# Refitting an antibody to ribosomal protein bS16

The target was bS16, a protein of the bacterial small ribosomal subunit. Its site spanned strands, loops and helical residues, mixing aromatic rings with charged and polar side chains.

Target sequence: MLKIRLSRAGKKNMPFFRVVLTEHTAAAKHGYKEVLGFYNPLTKEFKIKDVEKVKEYLSKGVQFSPRVEKLVKINNISL

Starting antibody Fv: VH: EVQLLESGGGLVQPGGSLRLSCAASGFTVGPHGTNWVRQAPGKGLEWVSSISGSGGSTYYADSVKGRFTISRDNSKNTLYLQMNSLRAEDTAVYYCAGFDSRTQRYVWGQGTTVTVSS VL: DIQMTQSPSSLSASVGDRVTITCRSSQRIDFALNWYQQKPGKAPKLLIFVADTLESGVPSRFRGSGSETDFTLTISGLQPEDSATYYCQQLYNYRYTFGGGTKVEIK

This is the structural model for those sequences.
Amino acid sequence: MLKIRLSRAGKKNMPFFRVVLTEHTAAAKHGYKEVLGFYNPLTKEFKIKDVEKVKEYLSKGVQFSPRVEKLVKINNISL
Amino acid sequence: EVQLLESGGGLVQPGGSLRLSCAASGFTVGPHGTNWVRQAPGKGLEWVSSISGSGGSTYYADSVKGRFTISRDNSKNTLYLQMNSLRAEDTAVYYCAGFDSRTQRYVWGQGTTVTVSS
Amino acid sequence: DIQMTQSPSSLSASVGDRVTITCRSSQRIDFALNWYQQKPGKAPKLLIFVADTLESGVPSRFRGSGSETDFTLTISGLQPEDSATYYCQQLYNYRYTFGGGTKVEIK
């Protein structure tokens, strides 16, 4: 089952996140299938590369992780 | 329509002051950081100042630190740049820039011109 | 501050050419780099977001690549309307510093 979640990139004390499509059970940060966006917790910037593609994934039953779901809501992204 | 509109530019003598305004329409300034960028005649883009989304942190290029103050008024949906002790090298077009999370677009104003001349 | 070193400072090329512009940061910035196009008398226009993501409405002949410290903007099949100055900008932190720019002229 595929899921959309945050994948940590960069240094431990400066976490820059990729928003990724990945297998539900995947544990490693490089085990994802596709990069869908990014999140910078320092600047609070959260951007989805292609909103229409994400809508399509959701229609096929792909789910957000709790963290991504919250960021989508806080940023009022229309999905 | 999402827009940023700068105002307050003009001609001023060295040592003088100006306050630039950047009014946002079609989106709310504040969820993400916003900033000022300037461009001297015939020169490249220079980042000048930023303010965090919460408004709790401000940042300045070394060339303007101590002379310029960035601020934001959320009730007026407006970003400000107070420029004091102006120098000839501050002559530039000043742009404001931000990110609209709802539309997922970066937004730039058209710029306002500041000329510092004796 | 994170310094952004852009090269070349200018170039001249023919319509249809492949043009490559590079940007190097003074520290690792992951993929936190934007590319802008600016034409005389106009505000900058975002082309590429976070190293490799094409902004809506930007022609597919523009491509961004790279990560960490070394980034590239490529224009494949240069067009007359691509005559402009191009800037990289880091967005790793709130100190959004720019490269020095690359002026692209059409022969």
């Amino acid at each position: 089952m595929l899921k959309i979640r945050l994948s940590r990139a960069g240094k431990k004390n400066m976490p820059f996140f990729r928003v990724v499509l990945t297998e539900h059970t995947a544990a490693a940060k490089h085990g994802y299938k596709e990069v869908l966006g990014f999140y910078n917790p320092l600047t609070k910037e959260f951007k989805i590369k292609d909103v229409e593609k994400v809508k399509e994934y959701l229609s096929k039953g792909v789910q957000f992780s709790p963290r991504v779901e919250k960021l989508v809501k806080i940023n009022n992204i229309s999905l | 329509e999402v827009q940023l509109l700068e105002s307050g530019g003009g001609l001023v003598q060295p040592g003088g002051s100006l306050r630039l305004s950047c009014a946002a329409s079609g989106f709310t300034v504040g969820p993400h950081g916003t900033n000022w960028v300037r461009q001297a005649p015939g020169k490249g883009l220079e980042w000048v100042s930023s303010i965090s989304g919460s408004g709790g942190s401000t940042y300045y290029a070394d060339s303007v630190k101590g002379r310029f103050t960035i601020s934001r008024d959320n009730s007026k949906n407006t970003l400000y740049l107070q420029m004091n002790s102006l120098r000839a090298e501050d002559t530039a077009v000043y742009y404001c820039a931000g990110f609209d999370s709802r539309t997922q677009r970066y937004v730039w104003g058209q710029g306002t011109t500041v000329t510092v001349s004796s | 501050d994170i310094q952004m070193t852009q090269s070349p400072s200018s170039l001249s090329a023919s319509v249809g050419d492949r043009v490559t512009i590079t940007c190097r940061s003074s520290q690792r910035i992951d993929f936190a780099l934007n590319w802008y196009q600016q034409k005389p008398g106009k505000a900058p226009k975002l082309l590429i977001f976070v190293a490799d993501t094409l902004e809506s409405g930007v022609p597919s002949r523009f491509r961004g690549s790279g990560s960490e410290t070394d980034f590239t903007l490529t224009i494949s099949g240069l067009q007359p309307e691509d005559s402009a100055t191009y800037y990289c900008q880091q967005l790793y932190n709130y100190r959004y510093t720019f490269g020095g720019g690359t002026k692209v002229e059409i022969k």

Numbering ran sequentially along each chain, with no antibody scheme. All structures and binding outcomes here were computed, and none was measured. Each design was compared with the parent sequence, the best up to that point.

## Light-chain p.Phe49Tyr/p.Glu55Thr/p.Tyr92Phe/p.Asn93Asp

These four replacements gave a poorer predicted binder. Light-chain Phe49 had rested against target Phe38 and Lys47, and Glu55 had formed a salt bridge with that lysine. Threonine could not supply the charge, a plausible cost, but the variant had no reliable pose to examine.

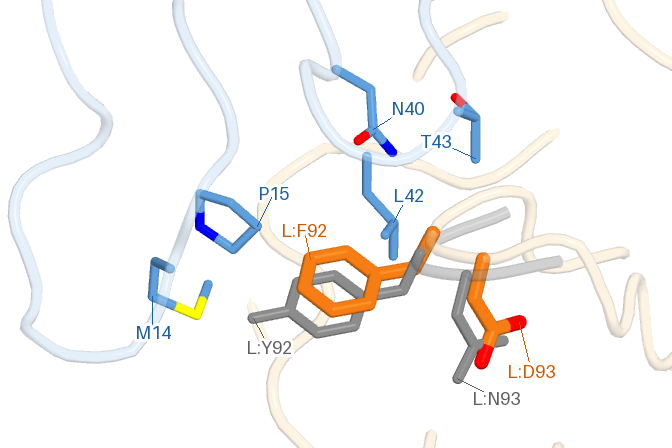
Light-chain p.Tyr92Phe/p.Asn93Asp near target Met14, Asn40 and Thr43, with old side chains gray, new ones orange and target residues blue. Only one of the repeated predictions is pictured each time, with dashes for its possible hydrogen bonds; the discussion ignores those that don't recur across predictions.

## Light-chain p.Phe31Tyr

Tyrosine at light-chain 31 left predicted binding essentially unchanged. Phenylalanine had lain against target Phe16, Arg18 and Phe38, whereas tyrosine only grazed Arg18. Light-chain Asp30 picked up target Phe16, perhaps compensating.

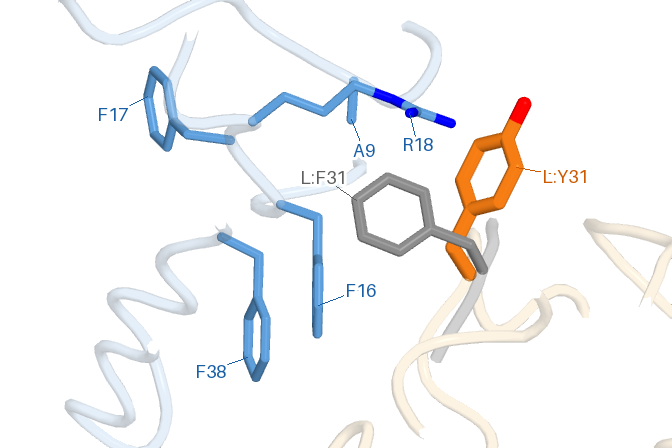
Light-chain p.Phe31Tyr beside target Phe16, Arg18 and Phe38.

## Heavy-chain p.Arg102Tyr/p.Arg105Asp and light-chain p.Asn93Val

This trio came out about level in the prediction. All three original residues had been marginal at the interface. Heavy-chain Tyr102 settled against target Asn76, but light-chain Asp30 lost its salt bridge to target Arg18. The parent sequence stayed.

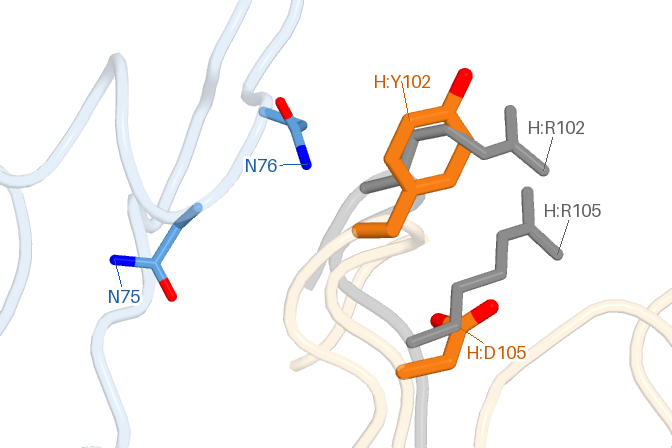
Heavy-chain p.Arg102Tyr/p.Arg105Asp with target Asn75 and Asn76.

## Heavy-chain p.Phe99Trp and light-chain p.Tyr92Leu/p.Tyr96Arg

Together, these replacements were predicted to improve binding, and all were carried forward. Light-chain Arg96 formed a salt bridge with target Glu45, which tyrosine had only brushed. The larger ring of heavy-chain Trp99 kept target Lys47 and also reached Glu45. Light-chain Leu92 retained target Met14 and added Lys11, but gave up a backbone hydrogen bond to Asn40. Engaging Glu45 more fully probably helped, although no replacement was isolated.

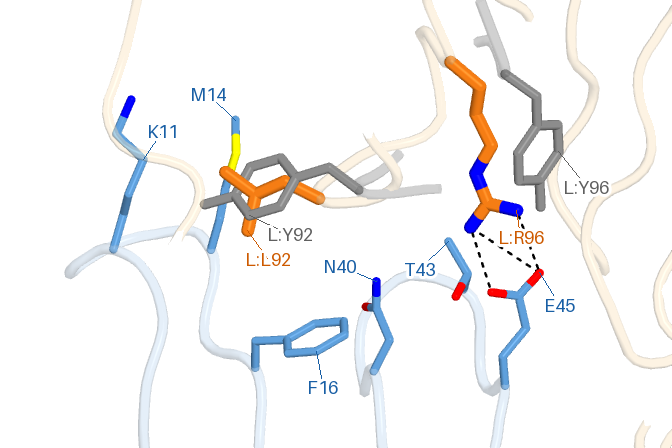
Light-chain p.Tyr92Leu/p.Tyr96Arg with target Lys11, Met14 and Glu45.

## Heavy-chain p.Arg102Lys

With lysine at heavy-chain 102, predicted binding was about the same, and arginine stayed. Both positively charged residues merely skimmed target Asn75.

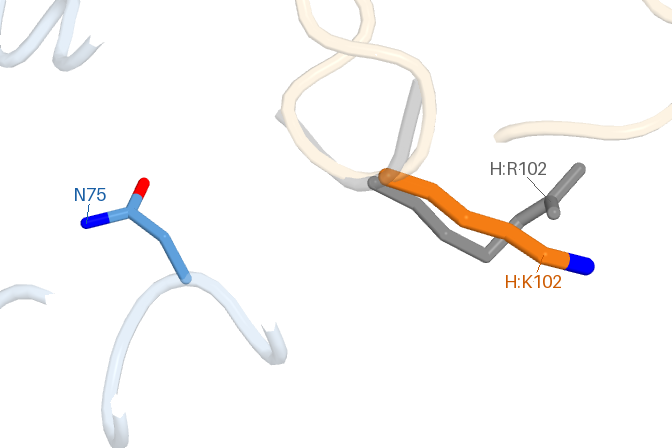
Heavy-chain p.Arg102Lys beside target Asn75.

## Heavy-chain p.Pro31Ala/p.Tyr106Leu and light-chain p.Tyr94Asp/p.Arg96Pro

This combination was expected to reduce affinity, and it yielded no trustworthy pose. It removed both the salt bridge from light-chain Arg96 and the hydrogen bond from heavy-chain Tyr106 to target Glu45. Stripping that carboxylate of partners may have hurt, as might proline's constraint on the loop.

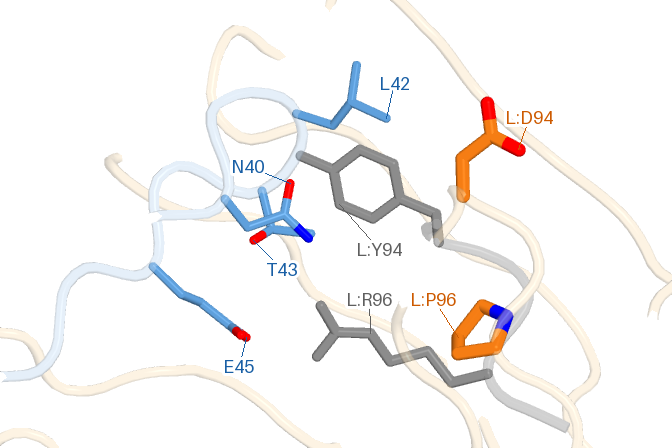
Light-chain p.Tyr94Asp/p.Arg96Pro with target Leu42, Thr43 and Glu45.

## Light-chain p.Phe49Lys

Lysine at this framework position was predicted to impair binding. Light-chain Phe49 had covered target Phe38 and Lys47, so the replacement presumably sacrificed aromatic packing and brought like charges together. The new complex could not be placed with confidence.

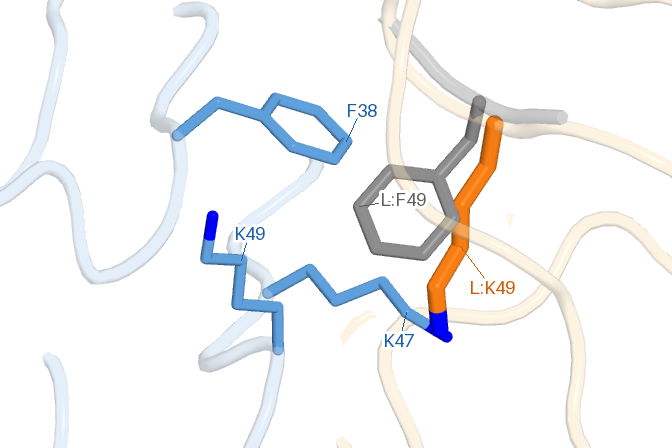
Light-chain p.Phe49Lys, laid onto the earlier pose, near target Phe38, Lys47 and Lys49.

## Heavy-chain p.Trp99Tyr and light-chain p.Phe31Ile/p.Leu91Lys

Predicted binding held steady with these three replacements, and none was kept. Heavy-chain Tyr99 preserved the packing against target Glu45 and Lys47 and hydrogen-bonded to the Phe46 backbone. Light-chain Ile31 kept phenylalanine's partners, while Lys91 traded contact with target Phe16 for a salt bridge to Glu45. The extra polar bonds may only have repaid the cost of shedding water.

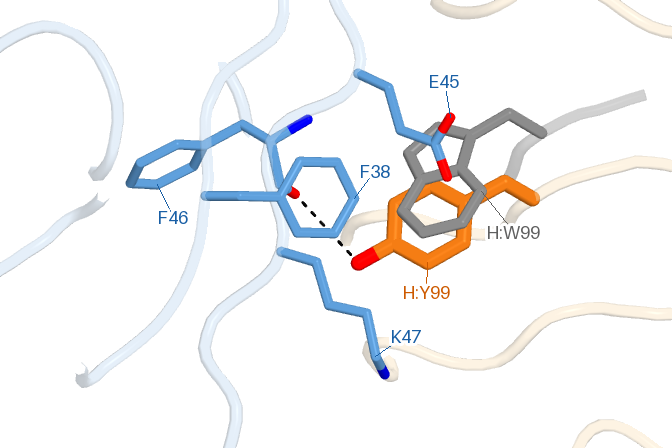
Heavy-chain p.Trp99Tyr with target Glu45, Phe46 and Lys47.

## Light-chain p.Leu91Gly

Glycine at light-chain 91 came out ahead in the prediction and entered the parent sequence. Leucine's contact with target Phe16 vanished, but the backbone hydrogen bond to Asn40 survived. Light-chain Asp30, Phe31 and Leu92 gained target Met14, Ala9 and Pro15, respectively, while Asp30 lost its bonds to target Gly10 and Arg18. Removing bulk may have let the loops resettle, though these mixed changes offered no clear explanation.

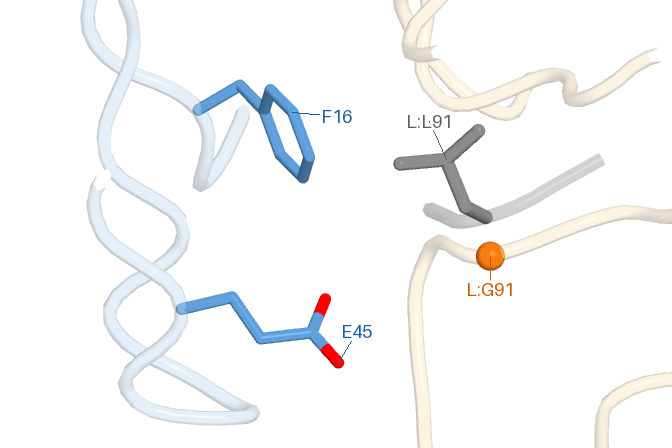
Light-chain p.Leu91Gly with target Phe16 and Glu45.

## Light-chain p.Ala32Tyr/p.Asn93Gln/p.Tyr94Leu

The design with these replacements was a poorer predicted binder. Light-chain Tyr32 kept alanine's contact with target Phe16, adding Phe38 and a hydrogen bond to the Phe17 backbone. However, light-chain Asp30 lost target Met14, and light-chain Phe31 lost target Ala9 and Phe16. The large ring possibly displaced its neighbours, but it was not tested alone.

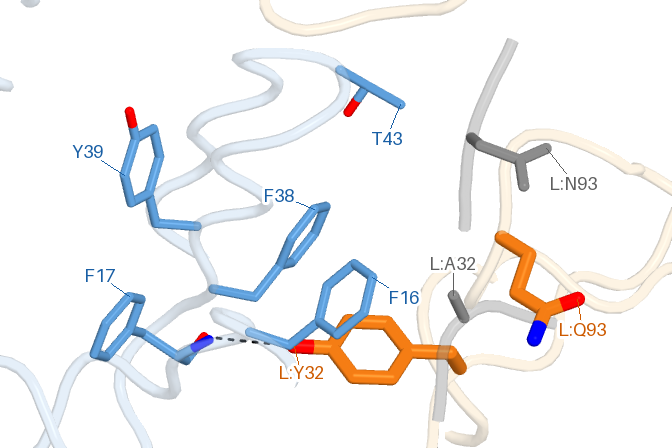
Light-chain p.Ala32Tyr/p.Asn93Gln with target Phe16, Phe17, Phe38 and Thr43.

## Light-chain p.Phe31Tyr, alongside Gly91

In this newer background, tyrosine at light-chain 31 again made little difference to predicted binding and was not retained. It hydrogen-bonded to target Arg18 but surrendered packing against Ala9 and Phe16, apparently an even exchange.

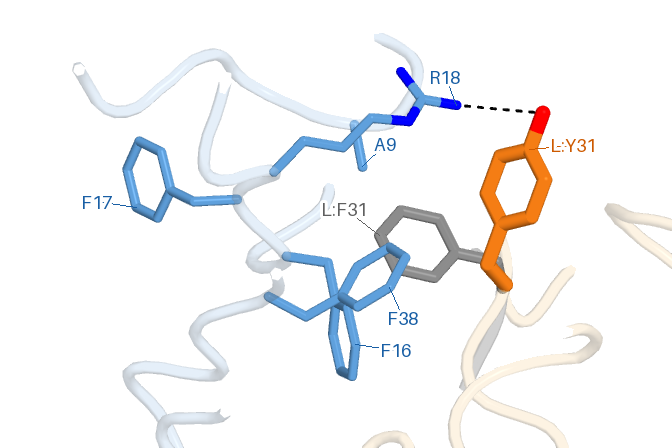
Light-chain p.Phe31Tyr with target Ala9, Phe16 and Arg18.

## Heavy-chain p.Ser101Gly

Glycine at heavy-chain 101 was expected to enhance affinity, and it was kept. Serine had pressed against target Asn75, which glycine scarcely reached, but neighbouring heavy-chain Arg102 now met target Asn76. Glycine's backbone freedom may have allowed this CDR-H3 loop a closer fit.

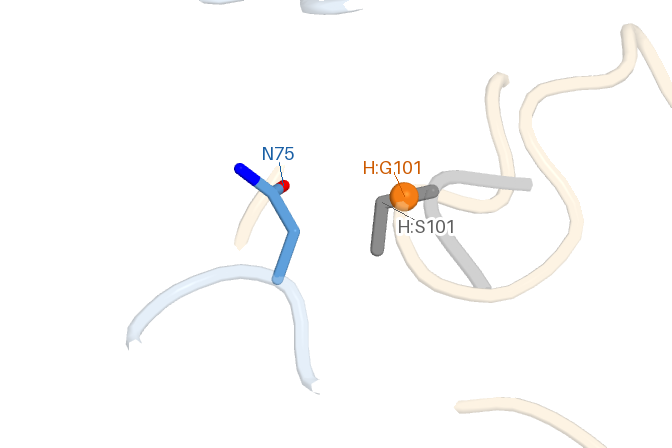
Heavy-chain p.Ser101Gly beside target Asn75.

## Heavy-chain p.Gly33Ala/p.Arg102Lys and light-chain p.Ala32Pro

Predicted binding was reduced by this set. Heavy-chain Ala33 gained target Thr43, and light-chain Pro32 still met target Phe16. Yet heavy-chain 102 lost its backbone hydrogen bond to target Asn75 and its contact with Asn76, and heavy-chain His32 also let go of Asn75. Loosening that edge of the site was a possible cause.

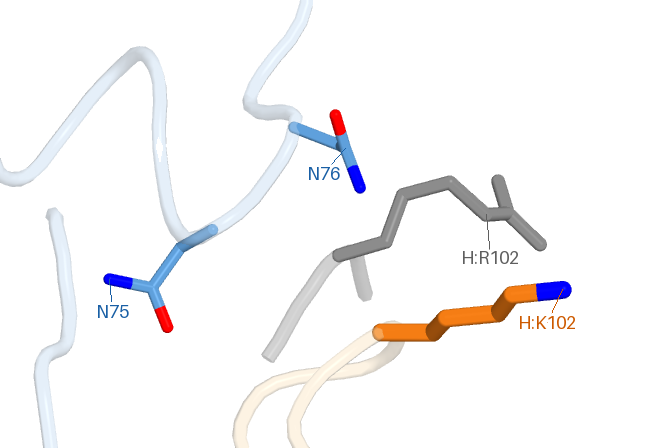
Heavy-chain p.Arg102Lys with target Asn75 and Asn76.

## Heavy-chain p.Trp99Asn

Asparagine at heavy-chain 99 came out behind in the prediction. It hydrogen-bonded to target Lys47 but no longer covered Glu45. The pose shifted, and heavy-chain His32 and Tyr106 lost hydrogen bonds to target Asn75 and Glu45, respectively. Since phenylalanine, tryptophan and tyrosine had all been accommodated, a broad ring seemed important here.

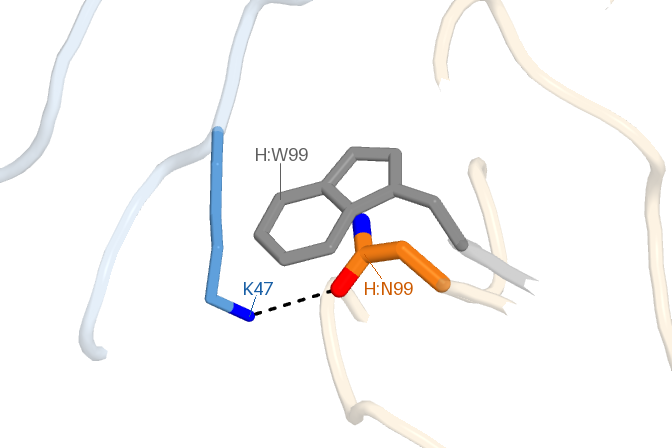
Heavy-chain p.Trp99Asn near target Lys47, with the old binder laid onto the new pose.

## Light-chain p.Tyr94Leu

Leucine at light-chain 94 left predicted binding much as it was, so the parent sequence stood. It leaned on target Thr43 as tyrosine had, suggesting that this contact needed no ring.

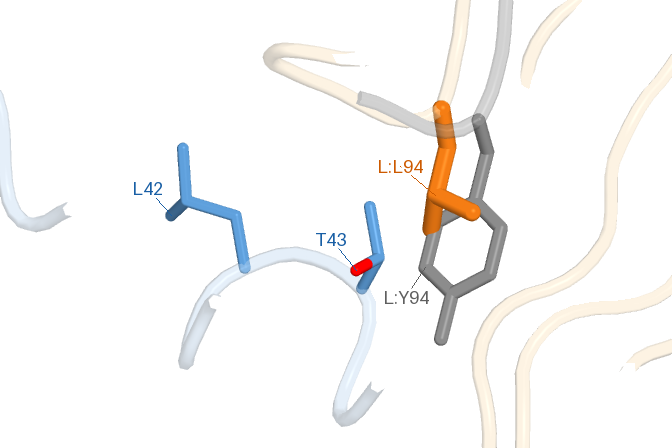
Light-chain p.Tyr94Leu beside target Leu42 and Thr43.

## Heavy-chain p.Arg102Lys/p.Tyr106Thr and light-chain p.Phe31Gln/p.Tyr94Leu

These four replacements made a better predicted binder, which became the parent sequence. Light-chain Gln31 exchanged phenylalanine's contact with target Ala9 for a hydrogen bond to Arg18. Light-chain Asp30 regained its salt bridge to target Arg18 and its hydrogen bond to the Gly10 backbone. Heavy-chain Thr106 gave up tyrosine's bond to target Glu45.

Heavy-chain Lys102 and light-chain Leu94 had each been neutral alone, the former in an earlier background. The polar network around target Arg18 was therefore an attractive explanation, though an unproven one.

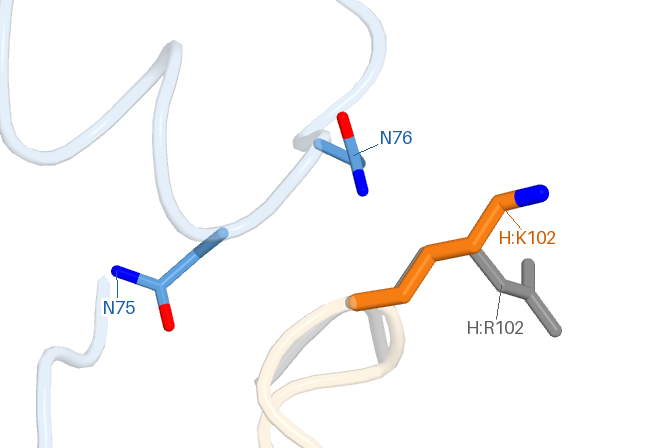
Heavy-chain p.Arg102Lys near target Asn75 and Asn76.

## Light-chain p.Val50Ile/p.Asp52Asn/p.Asn93Thr/p.Arg96Asn

This group was predicted to impair binding. Light-chain Ile50 kept valine's hold on target Phe16 and Phe38, and light-chain Thr93 gained target Met14. Light-chain Asn96, shorter and uncharged, lost arginine's contact with target Thr43 and its salt bridge to Glu45, the likeliest cost among these changes.

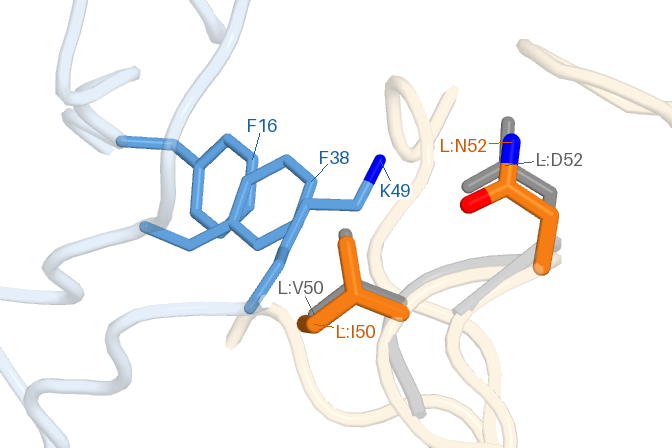
Light-chain p.Val50Ile/p.Asp52Asn with target Phe16, Phe38 and Lys49.

## What bS16 asked of a binder

The best design carried heavy-chain p.Phe99Trp/p.Ser101Gly/p.Arg102Lys/p.Tyr106Thr and light-chain p.Phe31Gln/p.Leu91Gly/p.Tyr92Leu/p.Tyr94Leu/p.Tyr96Arg. It came out far ahead of the start in the prediction, with moderate confidence in its modelled interface.

Final sequence: VH: EVQLLESGGGLVQPGGSLRLSCAASGFTVGPHGTNWVRQAPGKGLEWVSSISGSGGSTYYADSVKGRFTISRDNSKNTLYLQMNSLRAEDTAVYYCAGWDGKTQRTVWGQGTTVTVSS VL: DIQMTQSPSSLSASVGDRVTITCRSSQRIDQALNWYQQKPGKAPKLLIFVADTLESGVPSRFRGSGSETDFTLTISGLQPEDSATYYCQQGLNLRRTFGGGTKVEIK

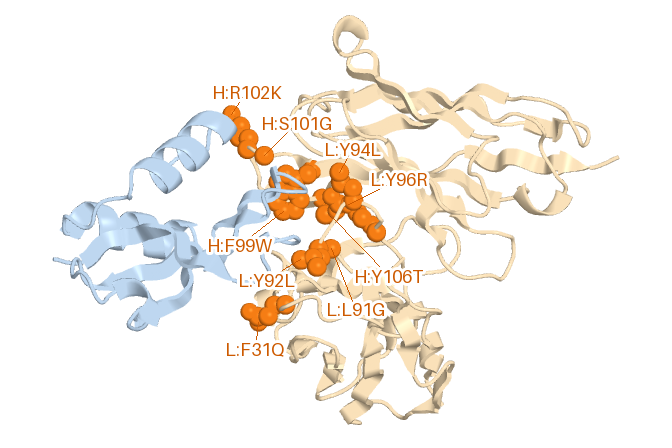
The final complex, with the target pale blue, the binder pale orange and side chains that differ from the start as orange spheres.

The predictions favored complementary charges: light-chain Arg96 facing target Glu45, light-chain Glu55 facing target Lys47 and, less consistently, light-chain Asp30 facing target Arg18. They favored aromatic rings at heavy-chain 99 and light-chain 49 against target Lys47, and glycine at heavy-chain 101 and light-chain 91.

Around these, nonpolar light-chain Val50 covered target Phe16 and Phe38, while light-chain Leu92 and Leu94 met target Met14 and Thr43. Polar heavy-chain His32 and Gln104 hydrogen-bonded to the target backbone. Light-chain 31 tolerated varied side chains, including a glutamine that reached target Arg18.

The predictions argued against lysine at light-chain 49 and asparagine at heavy-chain 99. With less certainty, because the replacements came in groups, they also discouraged removing the charge at light-chain 55 or 96 and putting tyrosine or proline at light-chain 32.